User: The target is pRO-2.5, a synthetic protein, and the binder is a nanobody.

Target sequence: GSEYEIRKALEELKASTAELKRATASLRASTEELKKNPSEDALVENNRLIVEHNAIIVENNRIIAAVLELIVRAIK

Starting nanobody: QVQLQESGGGLVQAGGSLRLSCAASGNISRYRETGWYRQAPGKEREFVASIDTFGITFYADSVKGRFTISRDNAKNTVYLQMNSLKPEDTAVYYCAVLGLYDDSSGTRITYWGQGTQVTVSS

The two are predicted to dock like this:
């Protein structure tokens, strides 16, 4: 039923948020490395982590929207 | 581009220990994270532990203090030391690599291993 769908979506949101937190930690560490030891390789890696970080944010937002939609349908 | 091979699973008594290994055929140190997920029968695959390119480790709350993830870059291998095992740790454990290492399109890429069974009897 809808309660099951909502609970499943909330677990997906929890997982997505946890991944976002991990990606943020990696990006922060990459930025610190770039500041300490500037190099073309470090810059390229930092840029790749920014792109991935943005993709995770977009997915997190999509999941939030899906959860809200399920809740609205359940309460009318 | 990356192939992952898990080993070290098996049957163990509650309270026991196992060490899982994940050998990779490609360079895994350039991916954002390498880690372990698990899937018990009838349940969704869930995050267990990961180690990122900078050596930062993360753990699911259910395994903190019992499991330790580590990496040997020379062997291109990631390990999961599992101590104080409980019956609820029973699952197929999958090694995974995440990131945008070889894809400039912005698409997230995940490579998965075949899985190794861990069974914890009471």
């Amino acid at each position: 039923g809808s309660e099951y769908e909502i609970r499943k979506a909330l677990e997906e949101l929890k997982a997505s948020t946890a991944e976002l937190k991990r990606a943020t930690a990696s990006l922060r560490a990459s930025t610190e490395e770039l500041k300490k030891n500037p190099s073309e390789d470090a810059l390229v890696e930092n840029n790749r982590l920014i792109v991935e970080h943005n993709a995770i944010i977009v997915e997190n937002n999509r999941i939030i929207a899906a959860v809200l939609e399920l809740i609205v349908r359940a309460i009318k | 581009q990356v192939q992952l091979q898990e080993s070290g699973g098996g049957l163990v008594q509650a309270g026991g220990s196992l060490r899982l290994s994940c050998a990779a055929s490609g360079n895994i140190s350039r991916y954002r994270e390498t880690g372990w997920y698990r899937q018990a029968p009838g349940k969704e695959r869930e995050f267990v532990a990961s180690i990122d390119t900078f050596g930062i480790t993360f753990y699911a709350d259910s395994v903190k203090g019992r499991f330790t993830i580590s990496r040997d870059n020379a062997k291109n291998t990631v390990y999961l030391q599992m101590n104080s095992l409980k019956p609820e740790d029973t699952a197929v454990y999958y090694c995974a690599v995440l990131g945008l290492y070889d894809d400039s399109s912005g698409t997230r890429i995940t490579y998965w291993g075949q899985g190794t069974q861990v069974t914890v009897s009471s």

Where is the site?

Reply: It is a helical surface, mainly target residues E19 to E33 and E45 to I56, mixing charged and hydrophobic side chains. Numbering runs sequentially along each chain, without an antibody scheme. Every structure and binding effect here, however plausible, is computed rather than measured.

User: How does binding shift, if at all, with the binder replacement G99S?

Reply: It is predicted to drop sharply. Glycine and serine at this CDR3 position both just graze target E52, but binder R32 loses contact with target S26, and binder R108 with target I56. The loop may need glycine's flexibility or small size.

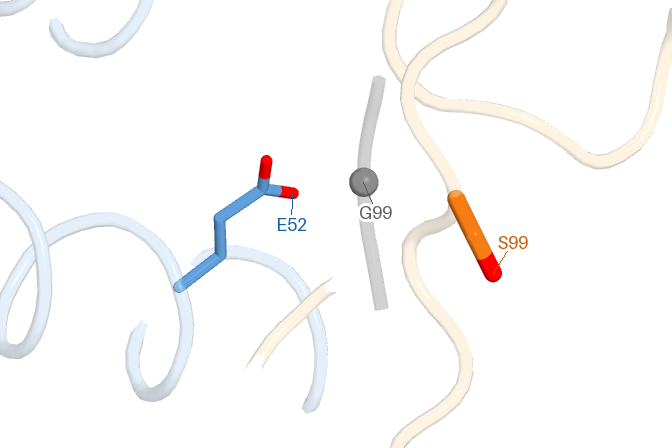
G99S near target E52, with the old side chain gray, the new one orange and target residues blue. Only one of the repeated predictions is pictured each time, with dashes for its possible hydrogen bonds; the text counts only contacts that most of the models share.

User: How does S50N change predicted affinity?

Reply: It probably lowers it greatly. This CDR2 serine lightly brushes target R22, and with asparagine no reliable complex emerges. The larger side chain may not fit.

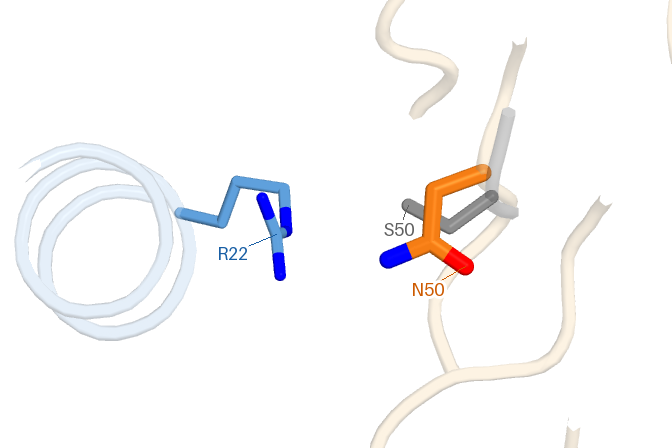
S50N beside target R22.

User: Give me a call on R32Q: keep, cut or indifferent?

Reply: Cut; predicted binding is far worse. This CDR1 arginine forms salt bridges with target E19 and E52 and lies against A23, S26 and L49. Neutral glutamine cannot form those bridges, and the candidate has no dependable binding mode.

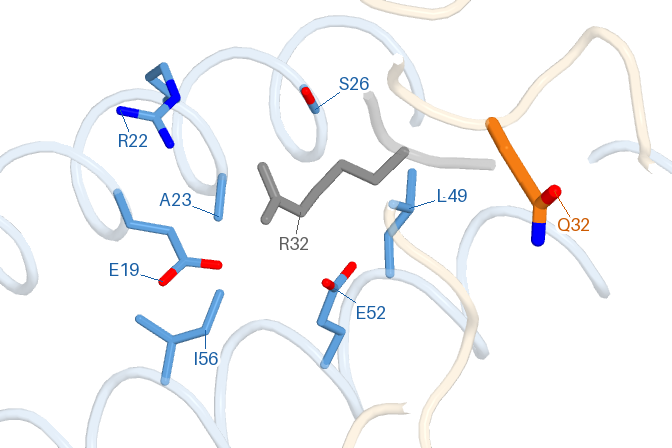
R32Q laid onto the baseline pose, among target residues including E19, L49 and E52.

User: Relative to the baseline, would S50I be expected to raise or lower binding?

Reply: Lower it considerably, most likely. Swapping the serine near target R22 for isoleucine leaves the docking uncertain. A polar and a hydrophobic replacement both fare badly, suggesting limited room.

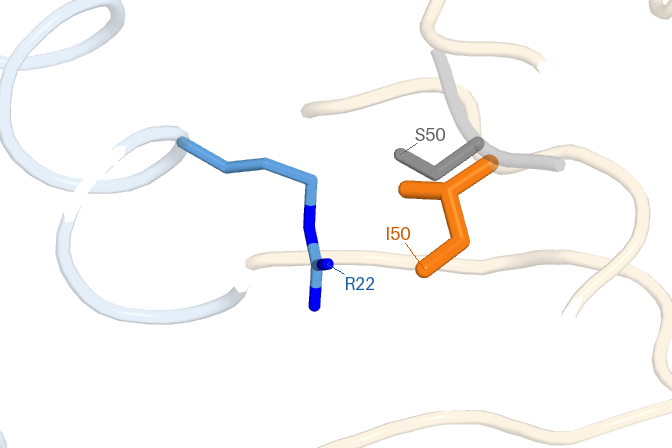
S50I beside target R22.

User: Does binding shift with L100D?

Reply: It shifts downward in the prediction. The CDR3 leucine rests on target V51 and E52, whereas aspartate only skims R48. New contacts elsewhere, including binder Y101 against target A55, apparently cannot replace that nonpolar cover.

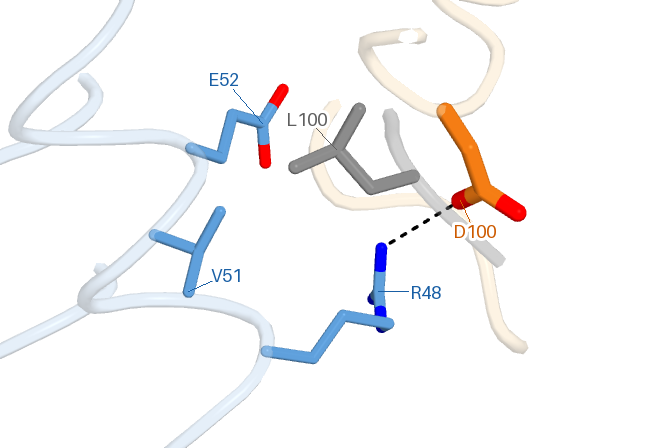
L100D with target R48, V51 and E52.

User: What does L98N do to modelled affinity?

Reply: It probably raises it, so this candidate becomes the baseline. The CDR3 leucine has no stable target contact, while asparagine's amide hydrogen-bonds to target E19. Binder R108 also gains a salt bridge with target E59. These polar gains may outweigh binder L100 slipping off target V51 and E52.

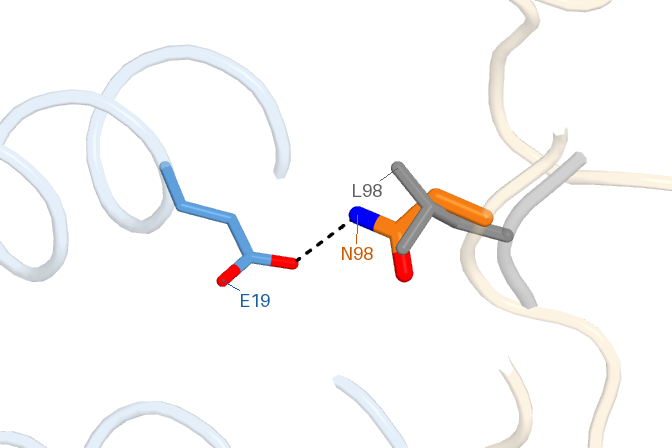
L98N beside target E19.

User: What is your call on G99S in this baseline?

Reply: Cut; modelled binding falls steeply. Serine loses glycine's faint touch on target E52, and binder R108 again leaves target I56, although binder L100 regains target E52. An altered loop shape seems plausible.

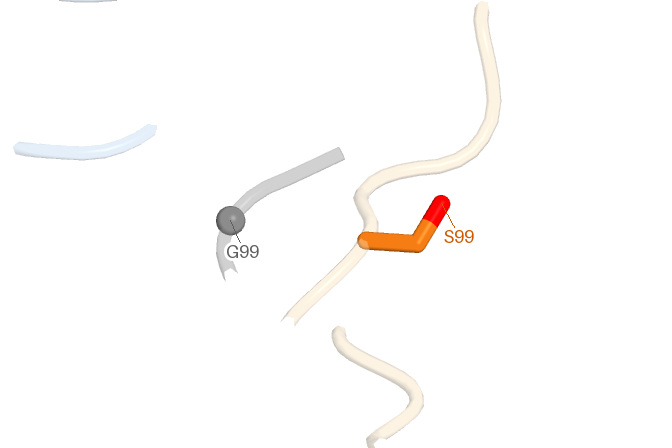
G99S with the old binder laid onto the new pose, and no target residue close enough to draw.

User: Would R32W be expected to raise or lower binding?

Reply: Lower it, and probably by a lot. Tryptophan lies against much of arginine's site, including target E19, A23, L49 and E52, but forms neither salt bridge. Filling the space appears insufficient.

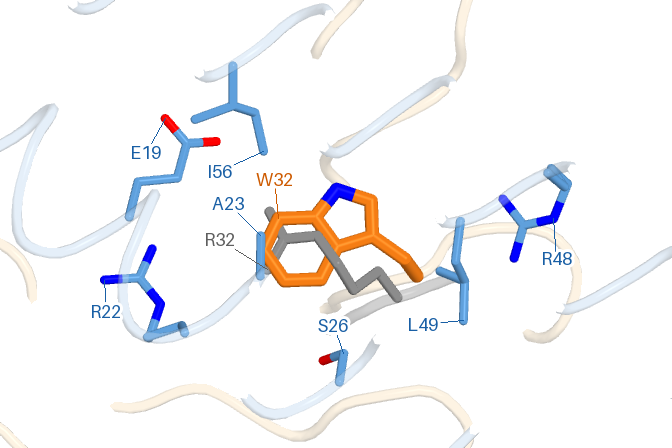
R32W among target residues including E19, A23 and L49.

User: Which way does binding move with R32H?

Reply: Steeply downward, as computed. No convincing complex forms. Histidine is shorter and mostly neutral, so it probably cannot link target E19 and E52 as arginine does.

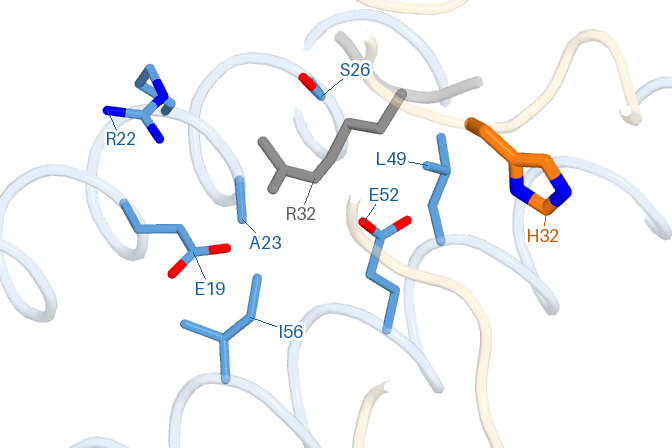
R32H among target residues including E19, S26 and E52.

User: How does R32E affect computed affinity?

Reply: It probably weakens it severely. The binder finds no trustworthy position. A negative charge replacing arginine would be expected to repel target E19 and E52, its former partners.

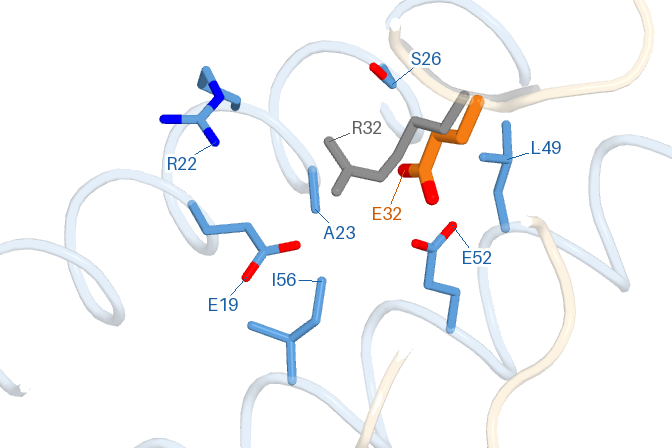
R32E laid onto the baseline pose, near target E19, R22 and E52.

User: Keep, cut or indifferent on S104Y?

Reply: Keep; predicted binding improves, and the baseline now carries L98N and S104Y. Neither serine nor tyrosine at this CDR3 position steadily touches the target. Elsewhere, binder T53 gains a hydrogen bond to target E45 and binder L100 returns to target V51 and E52, while binder F54 leaves target S26. The benefit may be indirect, through loop shape.

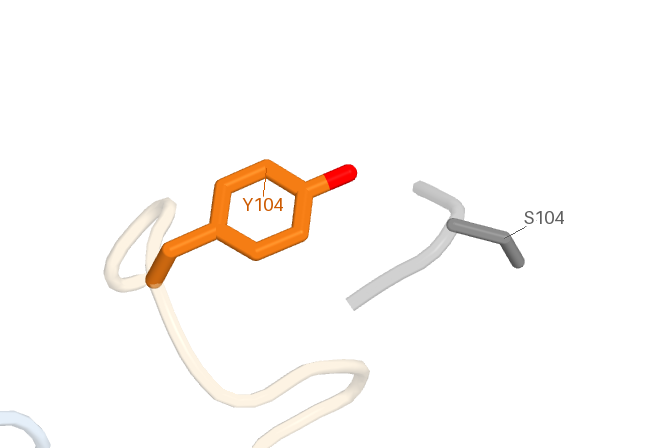
S104Y with the old binder laid onto the new pose, and no target residue close enough to draw.

User: Against that baseline, is G99Y predicted to raise or lower binding?

Reply: Lower it substantially, most likely. Tyrosine gives up glycine's slight contact with target E52 and gains no lasting one. Binder Y104 reaches target N47 and R48, but binder R30 loses a backbone hydrogen bond with target R48. Small and large side chains alike seem to disturb this loop.

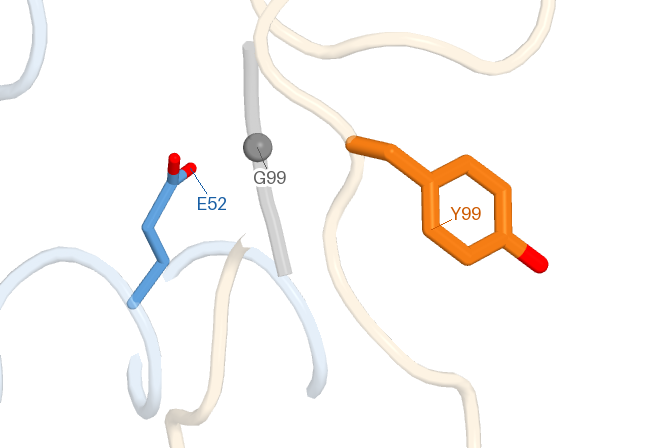
G99Y near target E52.

User: Is there any shift with F58Q?

Reply: A large downward one is predicted. The CDR2 phenylalanine lies over target R22 and A25, and with glutamine the complex is poorly defined. A flat ring probably covers the arginine and alanine better than a flexible amide can.

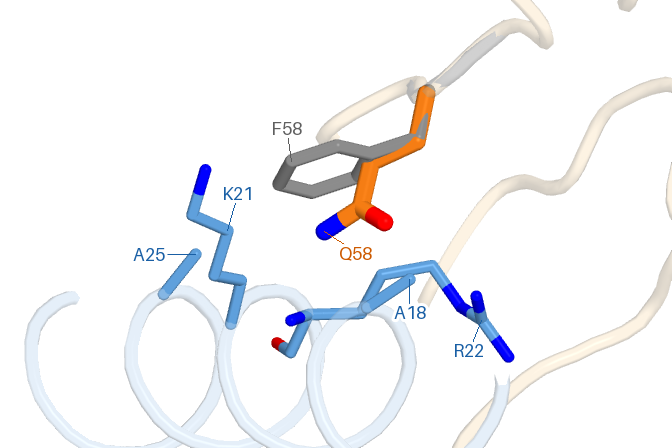
F58Q laid onto the baseline pose, near target K21, R22 and A25.

User: How does L100S change predicted affinity?

Reply: It probably lowers it. Leucine now covers target R48, V51 and E52. Serine retains only E52, adding a backbone hydrogen bond there. As with aspartate, a small polar group seems a poor exchange for hydrophobic bulk.

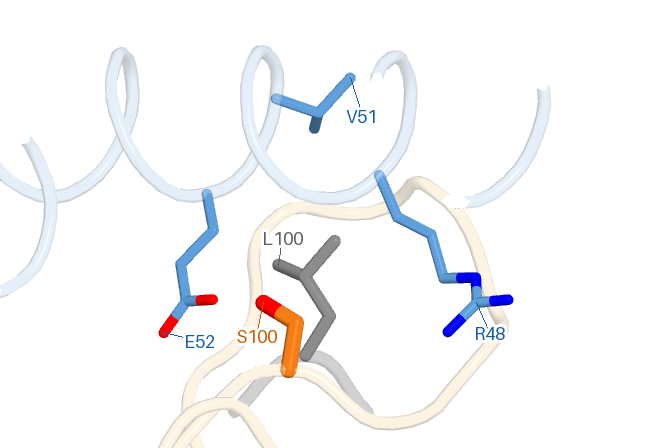
L100S with target R48, V51 and E52.

User: And your call on R108Y?

Reply: Cut; expected binding is much worse. This CDR3 arginine forms a salt bridge with target E19 and leans on E52, A55 and I56. Tyrosine hydrogen-bonds to E19 and still meets I56, but loses the charge pairing and the other two contacts, which probably explains the drop.

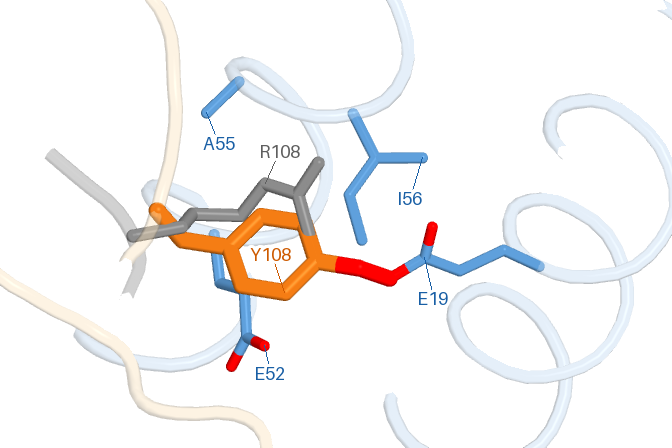
R108Y with target E19, E52, A55 and I56.

User: Would E33L be expected to raise or lower binding relative to the baseline?

Reply: Lower it markedly, most likely. The binder's CDR1 glutamate forms a salt bridge with target R22, despite sitting near target E19. Leucine yields no reliable arrangement, suggesting that the bridge matters more than the nearby repulsion.

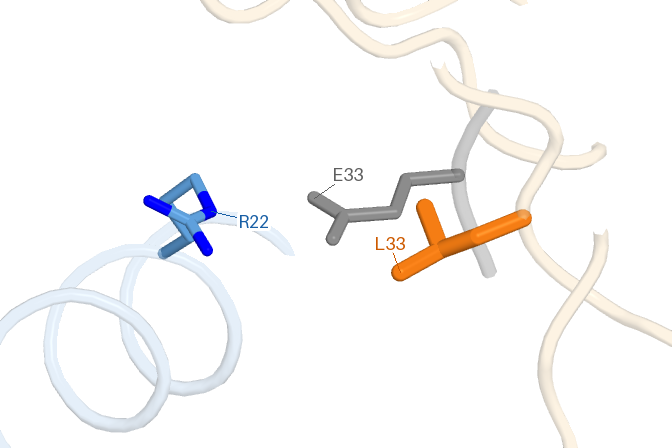
E33L beside target R22.

User: How does binding shift with E33R?

Reply: Strongly downward, in the prediction. The docking is again uncertain. Arginine might suit target E19, but it would turn the attraction to target R22 into repulsion.

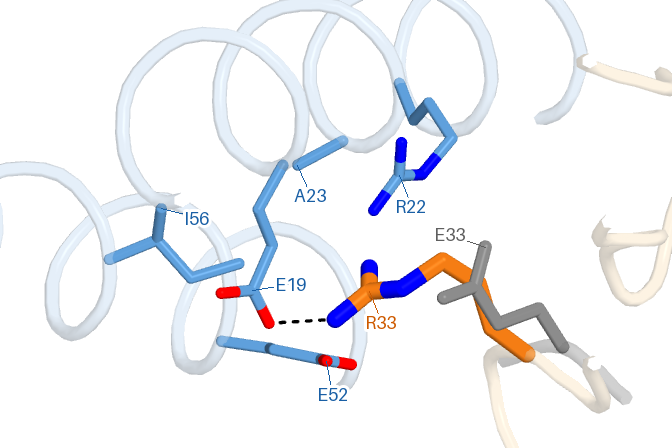
E33R among target residues including E19, R22 and E52.

User: What happens to modelled affinity with R32K?

Reply: It probably falls a long way. Lysine keeps the positive charge, yet gives no credible complex. Bridging target E19 and E52 together may require arginine's reach and broad, forked guanidinium group.

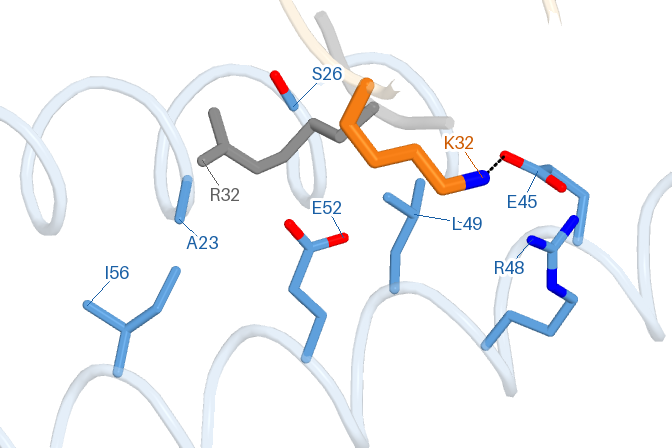
R32K among target residues including S26, L49 and E52.

User: Which design is best overall?

Reply: The one carrying L98N and S104Y. It is predicted to bind far better than the start, with a confidently modelled interface.

Final nanobody: QVQLQESGGGLVQAGGSLRLSCAASGNISRYRETGWYRQAPGKEREFVASIDTFGITFYADSVKGRFTISRDNAKNTVYLQMNSLKPEDTAVYYCAVNGLYDDYSGTRITYWGQGTQVTVSS

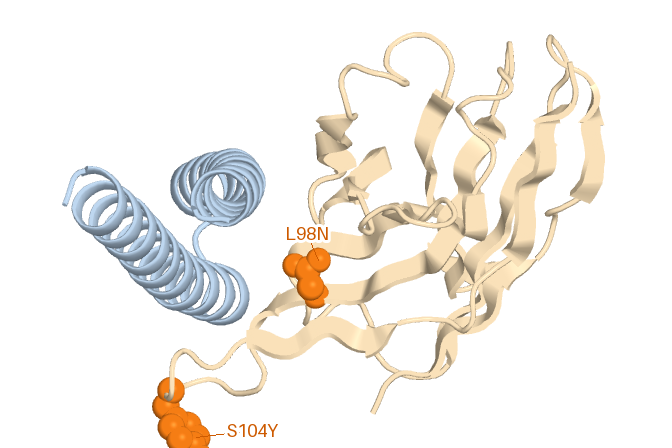
The whole final complex, with the target pale blue, the binder pale orange and the side chains that differ from the start as orange spheres.

User: So what does this target want from a binder?

Reply: The predictions favor matched charges: arginine at binder 32 for target E19 and E52, arginine at 108 for target E19, and glutamate at 33 for target R22. Around these, they favor nonpolar cover, with phenylalanine at binder 58 over target R22 and A25, and leucine at 100 over target R48, V51 and E52. Binder F47, F54 and I56 add packing, and D52, T53 and D103 add polar contacts, though none of these is tested by replacement.

Asparagine at binder 98 and tyrosine at 104 are also favored. Neither holds a steady target contact in the final model, so they may work by shaping CDR3. The predictions argue against enlarging binder G99 or S50, putting polar groups in place of F58 or L100, and removing or reversing the paired charges. At binder 32, even lysine is disfavored.